Q: What chemical problem does this site on DprA-like DNA processing chain A, from Microbacteriaceae, pose for a nanobody?

A: It mixes greasy side chains with acidic groups and exposed backbone, so a binder must cover the former without leaving the latter short of water or polar partners. Every structure here is predicted, and every verdict on binding comes from scoring those computed interfaces, not from measurement.

Q: The target sequence is: MSVRVLITGSREIKQRSTVAAAITQTWVDFGRQPLTVIHGNARGADKLAGQVARDNRGRATEEIHPAIWQPEGPNGPTDKLAGFTRNQKMVDLGADICLAFLKEGERNSGTRDCIRRAMKAGINVFETWEAADHVVVARNGATR

The starting nanobody is: EVQLVESGGGLVQAGGSLRLSCVASGITSNTRFQAWYRQPPGNERDWVATITWRSTFYADSVKGRFTVSRDNAKNTLYLQMNSLEPEDTATYYCWDFQRNIWGQGTLVTVSS

Predicted complex (target, then binder):
Amino acid sequence: MSVRVLITGSREIKQRSTVAAAITQTWVDFGRQPLTVIHGNARGADKLAGQVARDNRGRATEEIHPAIWQPEGPNGPTDKLAGFTRNQKMVDLGADICLAFLKEGERNSGTRDCIRRAMKAGINVFETWEAADHVVVARNGATR
Amino acid sequence: EVQLVESGGGLVQAGGSLRLSCVASGITSNTRFQAWYRQPPGNERDWVATITWRSTFYADSVKGRFTVSRDNAKNTLYLQMNSLEPEDTATYYCWDFQRNIWGQGTLVTVSS
């Protein structure tokens, strides 16, 4: 049984090392059990988390849930709620832990929406904040 | 402030059983993400088991012998340890992931 790790985060997250550190710490915290990295394949945090999972195939796999922005095809209208619908779907499928990556100076609206949905479902959320030139880790019980 | 207090440790013969408890005291919220770790004498702290809101996970060395559970009404985490072996001798700690707090530990000694 793999540990289900829900990824949510800003499209402005740039530091792969930040995302890798959080995923590695989760792996360590769960006794190096296999991980399923769940993400929406958006740019930023999601894409970086996907890269980390693929680079660590011995201990991580991906479960990808992209938002369907244009359900009627590339010439059809944009579904402006697709991101929220996808967030709720990922939460409903279940996760053991949520890793949230926030960018200082940004509104982080999609990430905060996913955090709210995860918390409502009882999923513990660990936040990591990225600034322009360093990383600040919110210490919500993630450090040993 | 939240504190974690382990109890239930002691001396037991190989093949025996013990149940450890970890009581969360103080102002607590609904805590569903906790773990057991152990530190054998003279060794590093090792992961034993984790319980989340939806799942339980076990170290290979304890699978089938140990069971983690939680009574949310009592804010108590349990570790049922069966078929104990001398290599299970350690100080057992509970850990709250969200708050990053540890208990003081309870010693389990398994004699051969």

How do they meet?

A: Numbering each chain sequentially, with no antibody scheme, the binder's Phe33, Trp47, Thr50, Thr52, Phe57 and Phe97 gather around target Phe30. This design is the first template, meaning the best so far, on which each step is built.

Q: What happens with isoleucine in place of Phe57?

A: This binder residue, in CDR2, rests against target Met1, Val3, Phe30 and Asp96. The variant scores far below the template, and the model cannot place it reliably. A branched chain probably cannot cover the same surface as the flat ring.

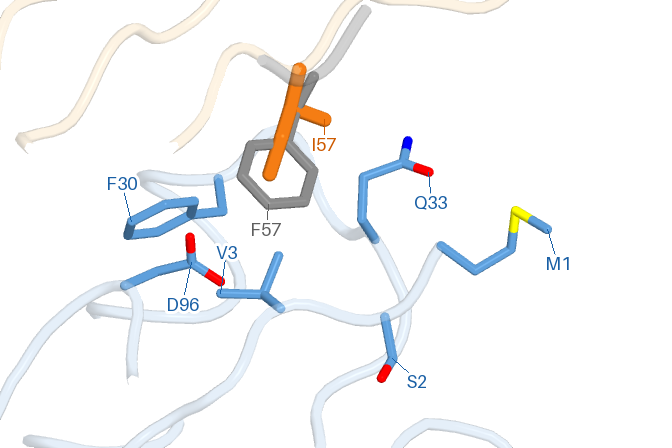
Isoleucine (orange) in place of binder Phe57 (gray), with target residues including Met1, Val3, Phe30 and Asp96 in blue. Only one of the repeated predictions is pictured each time, with dashes for its possible hydrogen bonds; the discussion ignores those that don't recur across predictions.

Q: And alanine in place of Arg54?

A: Binder Arg54, also in CDR2, lies along target Gly94, Ala95 and Asp96, close to the like charge of target Arg4. By the model, the variant is far less likely to bind, and its position is uncertain. Losing the long side chain may cost more than any relief from repulsion repays.

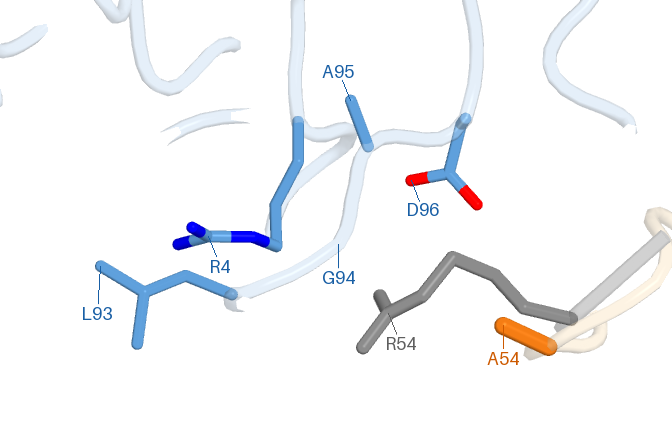
Alanine in place of binder Arg54, near target Arg4, Gly94, Ala95 and Asp96.

Q: What about glycine in place of Arg54?

A: This removes the whole side chain from beside target Gly94 to Asp96. The result is far inferior by the score, with no dependable binding geometry. Lost packing is again plausible, perhaps compounded by a looser loop.

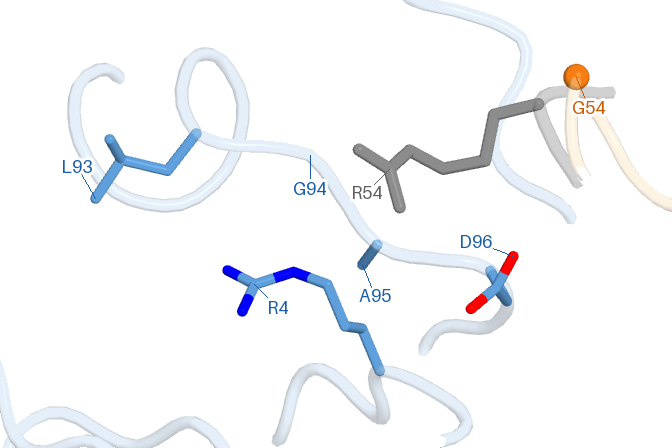
Glycine in place of binder Arg54, laid onto the template's pose beside target Arg4 and Leu93 to Asp96.

Q: How does phenylalanine in place of Gln98 fare?

A: In the binder's CDR3, Gln98 touches target Asn124 and hydrogen bonds to it and to the backbone of target Val125. The mutation scores far below the template and leaves the complex poorly defined. A likely reason is that the ring cannot reproduce the amide's bonds.

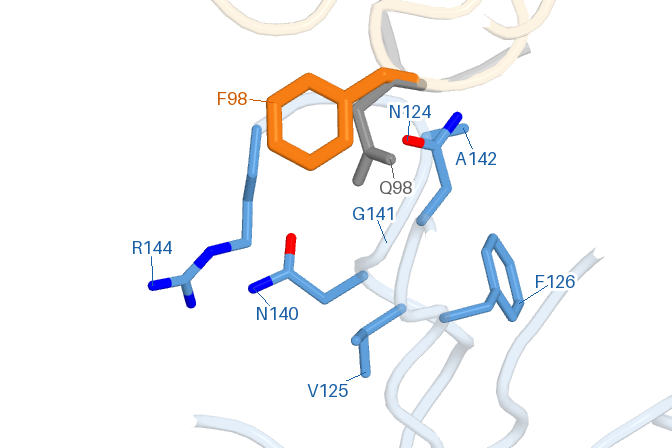
Phenylalanine in place of binder Gln98, near target Asn124, Val125 and Phe126.

Q: Suppose the binder has serine in place of Phe33 and aspartate in place of Asn100?

A: Phe33, in CDR1, contacts target Phe30, Ile97, Asn124 and Phe126, while Asn100, in CDR3, has no lasting partner on the target. Binding becomes far less likely, by the model, and no clear arrangement emerges. Serine may be too small and polar for that greasy patch, but neither mutation is tested alone.

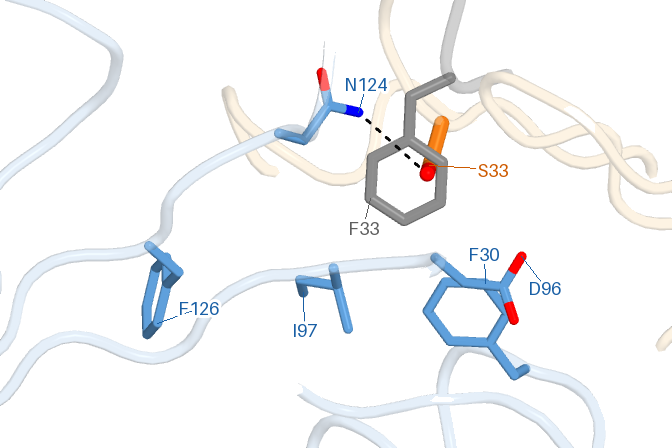
Serine in place of binder Phe33, near target Phe30, Ile97, Asn124 and Phe126.

Q: What does valine in place of Phe57 do?

A: It replaces the binder ring lying between the target's N-terminal residues, Phe30 and Asp96. By the score it is far inferior, and it has no trustworthy placement. Like isoleucine, valine presumably lacks the ring's reach and flat face.

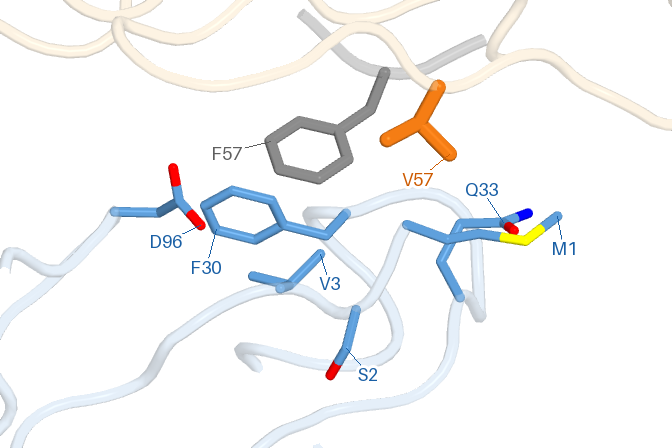
Valine in place of binder Phe57, near target Met1, Val3, Phe30 and Asp96.

Q: And proline in place of Thr52?

A: Binder Thr52, in CDR2, sits against target Phe30 and Asp96 and hydrogen bonds to the latter. This step scores far below the template, without a settled complex. Proline has no hydroxyl to offer the aspartate and may also distort the loop.

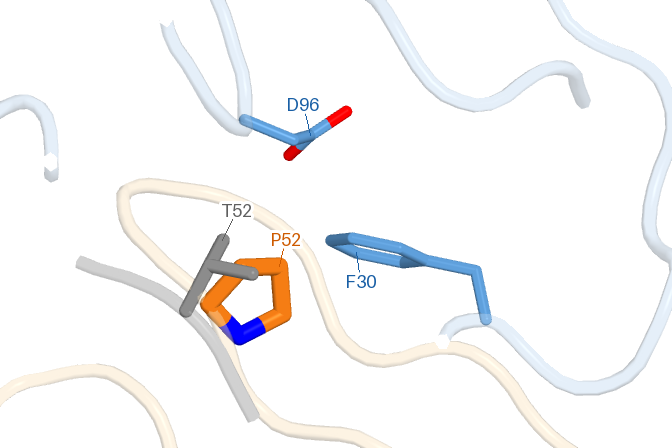
Proline in place of binder Thr52, beside target Phe30 and Asp96.

Q: What comes of alanine in place of Phe57 together with tyrosine in place of Gln98?

A: The binder's ring covers target Met1, Val3, Phe30 and Asp96, and its glutamine bonds to target Asn124 and Val125. The model rates this variant far less likely to bind and finds no convincing fit. Either loss could be responsible.

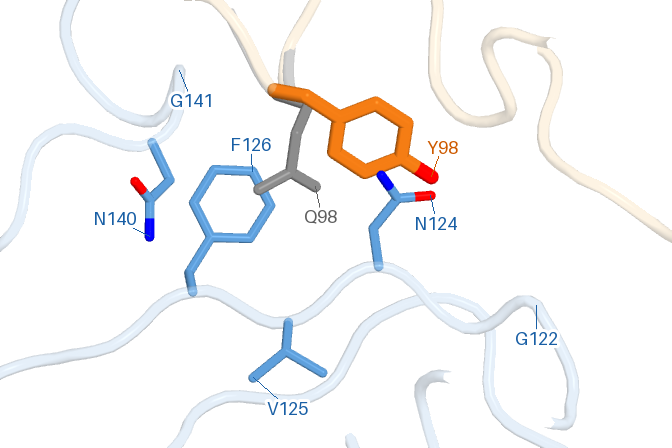
Tyrosine in place of binder Gln98, laid onto the template's pose near target Asn124, Val125 and Phe126.

Q: And tyrosine in place of Gln98 by itself?

A: Now only the binder amide facing target Asn124 and Val125 changes. The design still scores far below the template, its placement unresolved. Like phenylalanine, tyrosine may be too bulky here, and its hydroxyl seems no substitute for the amide.

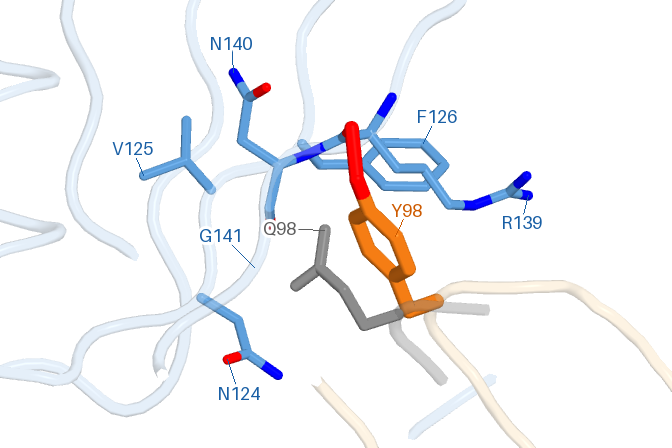
Tyrosine in place of binder Gln98, near target Asn124, Val125, Phe126 and Asn140.

Q: What about tryptophan in place of Phe33 with isoleucine in place of Arg54?

A: Binder Phe33 occupies the patch around target Phe30 and Ile97, and binder Arg54 follows target Gly94 to Asp96. The pair is far inferior by the score, with no reliable contacts to read. Tryptophan might crowd the patch, or isoleucine might lack arginine's reach. The starting design remains the template.

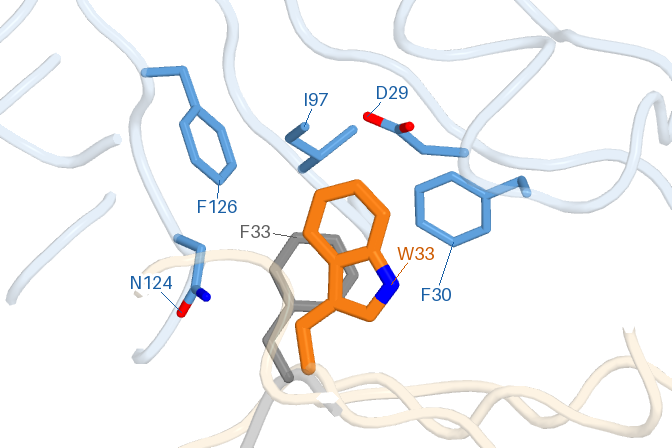
Tryptophan in place of binder Phe33, near target Phe30, Ile97, Asn124 and Phe126.

Q: How does isoleucine in place of Phe33 fare?

A: The outgoing binder ring touches target Phe30, Ile97, Asn124 and Phe126. This variant scores above the template and replaces it. Ile33 keeps those partners except Phe126, and binder Thr31 now meets target Gly122. A smaller side chain that is still greasy may let CDR1 settle closer.

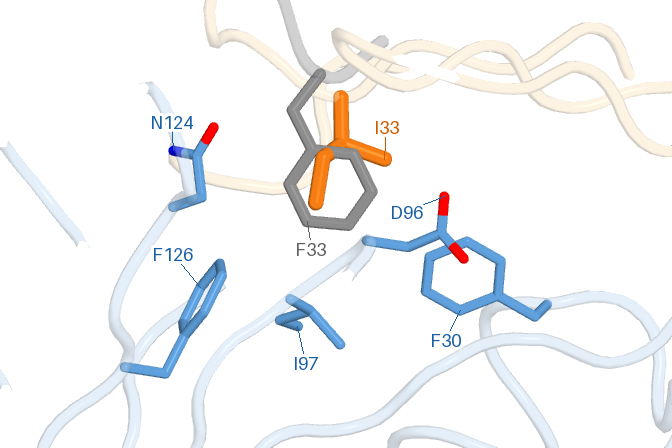
Isoleucine in place of binder Phe33, near target Phe30, Ile97, Asn124 and Phe126.

Q: What happens with asparagine in place of Thr31?

A: That CDR1 threonine leans on target Gly122. With the mutation the nanobody is more likely to bind, by the model, so it is carried forward. Asn31 keeps the contact, and the backbones of binder Asn31 and Ile33 now hydrogen bond to target Asn124. Meanwhile binder Gln98 loses its bond to that residue, and binder Phe97 leaves target Phe30. The benefit may come from a loop better aligned with the target's polar groups.

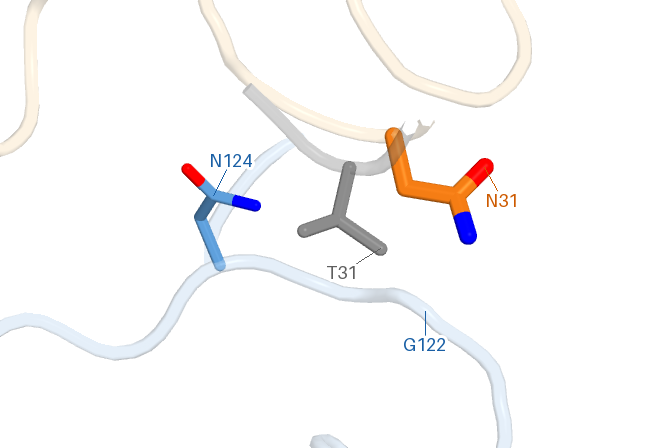
Asparagine in place of binder Thr31, beside target Gly122 and Asn124.

Q: And alanine in place of Trp53 with arginine in place of Phe97?

A: Binder Trp53, in CDR2, covers target Gly122 and Ile123 and hydrogen bonds to the backbone of target Ala95. Binder Phe97, in CDR3, by now lies against target Ile97 and Phe126. The pair is superior by the score, and both mutations join the template.

Arg97 forms a salt bridge with target Asp29, while Ala53 only grazes target Gly122. Binder Ile33 loses its backbone bond to target Asn124, and binder Arg54 no longer rests on target Asp96. The new charge pair could outweigh these losses, though neither mutation can be credited separately.

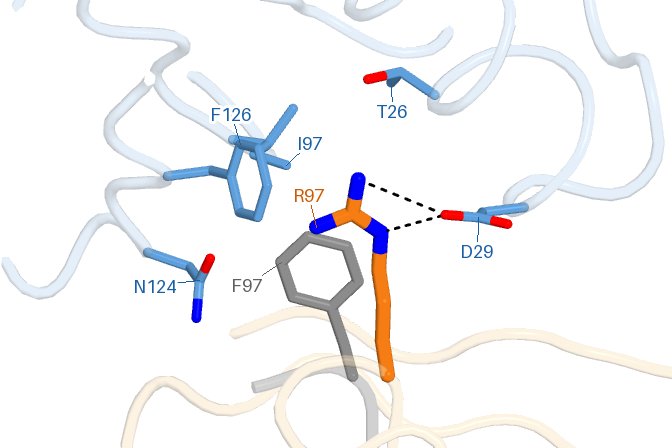
Arginine in place of binder Phe97, near target Thr26, Asp29, Ile97 and Phe126.

Q: What does arginine in place of Thr52 do?

A: The binder's threonine still touches target Phe30 and bonds to target Asp96. The variant scores far below the template and cannot be positioned with confidence. Despite the attractive charge, arginine is probably too long. Like proline, it gives up a compact hydroxyl that seems to fit this spot.

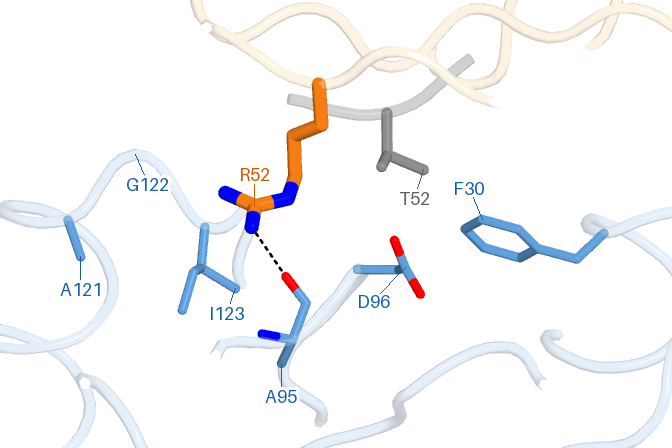
Arginine in place of binder Thr52, near target Phe30, Ala95 and Asp96.

Q: And tyrosine in place of Phe57?

A: In this template the binder ring contacts target Met1, Ser2, Val3, Phe30 and Asp96. The variant scores about level, so the template stays. Tyr57 keeps those contacts except Ser2 and hydrogen bonds to target Asp96. Binder Arg54 gains packing and a salt bridge with that aspartate, plus a bond to the backbone of target Ser2. Keeping the ring probably preserves the fit, but the contacts do not explain why the extra bonds bring no gain.

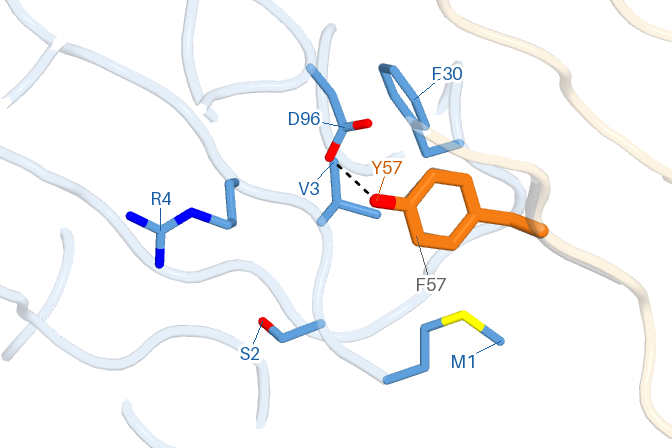
Tyrosine in place of binder Phe57, near target Met1, Ser2, Val3, Phe30 and Asp96.

Q: Which design is best overall?

A: The one carrying Asn31, Ile33, Ala53 and Arg97, which scores far above the start and has a confidently predicted interface. Its sequence is: EVQLVESGGGLVQAGGSLRLSCVASGITSNNRIQAWYRQPPGNERDWVATITARSTFYADSVKGRFTVSRDNAKNTLYLQMNSLEPEDTATYYCWDRQRNIWGQGTLVTVSS

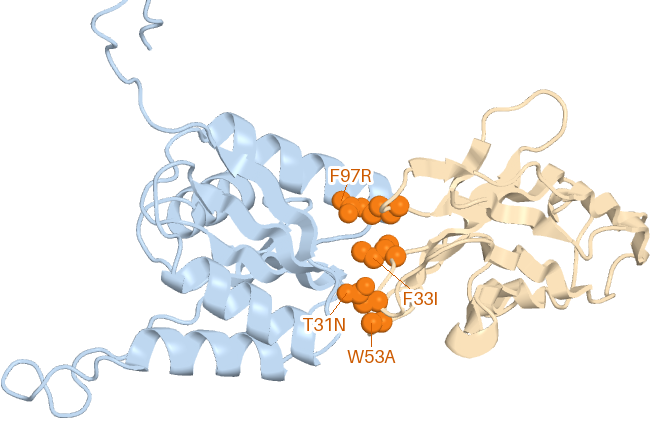
The whole final complex, with the target pale blue, the binder pale orange and the side chains that differ from the start as orange spheres.

Q: What does this target want from a binder?

A: The predictions favor enclosing target Phe30 with binder Ile33, Trp47, Thr50, Thr52 and Phe57. Within that group they prefer a moderately sized greasy residue at 33, threonine at 52 to bond with target Asp96, and phenylalanine or tyrosine at 57. Around it, they favor binder Asn31 beside target Gly122 to Asn124 and binder Arg54 along target Gly94 and Ala95. Binder Trp95 and Arg97 meet target Asp29, with that arginine supported only in company with Ala53.

On the binder, they argue against isoleucine or valine at 57, proline or arginine at 52, and alanine or glycine at 54. Aromatic rings at 98 are also disfavored, at least in the starting design, where glutamine bonds to the target.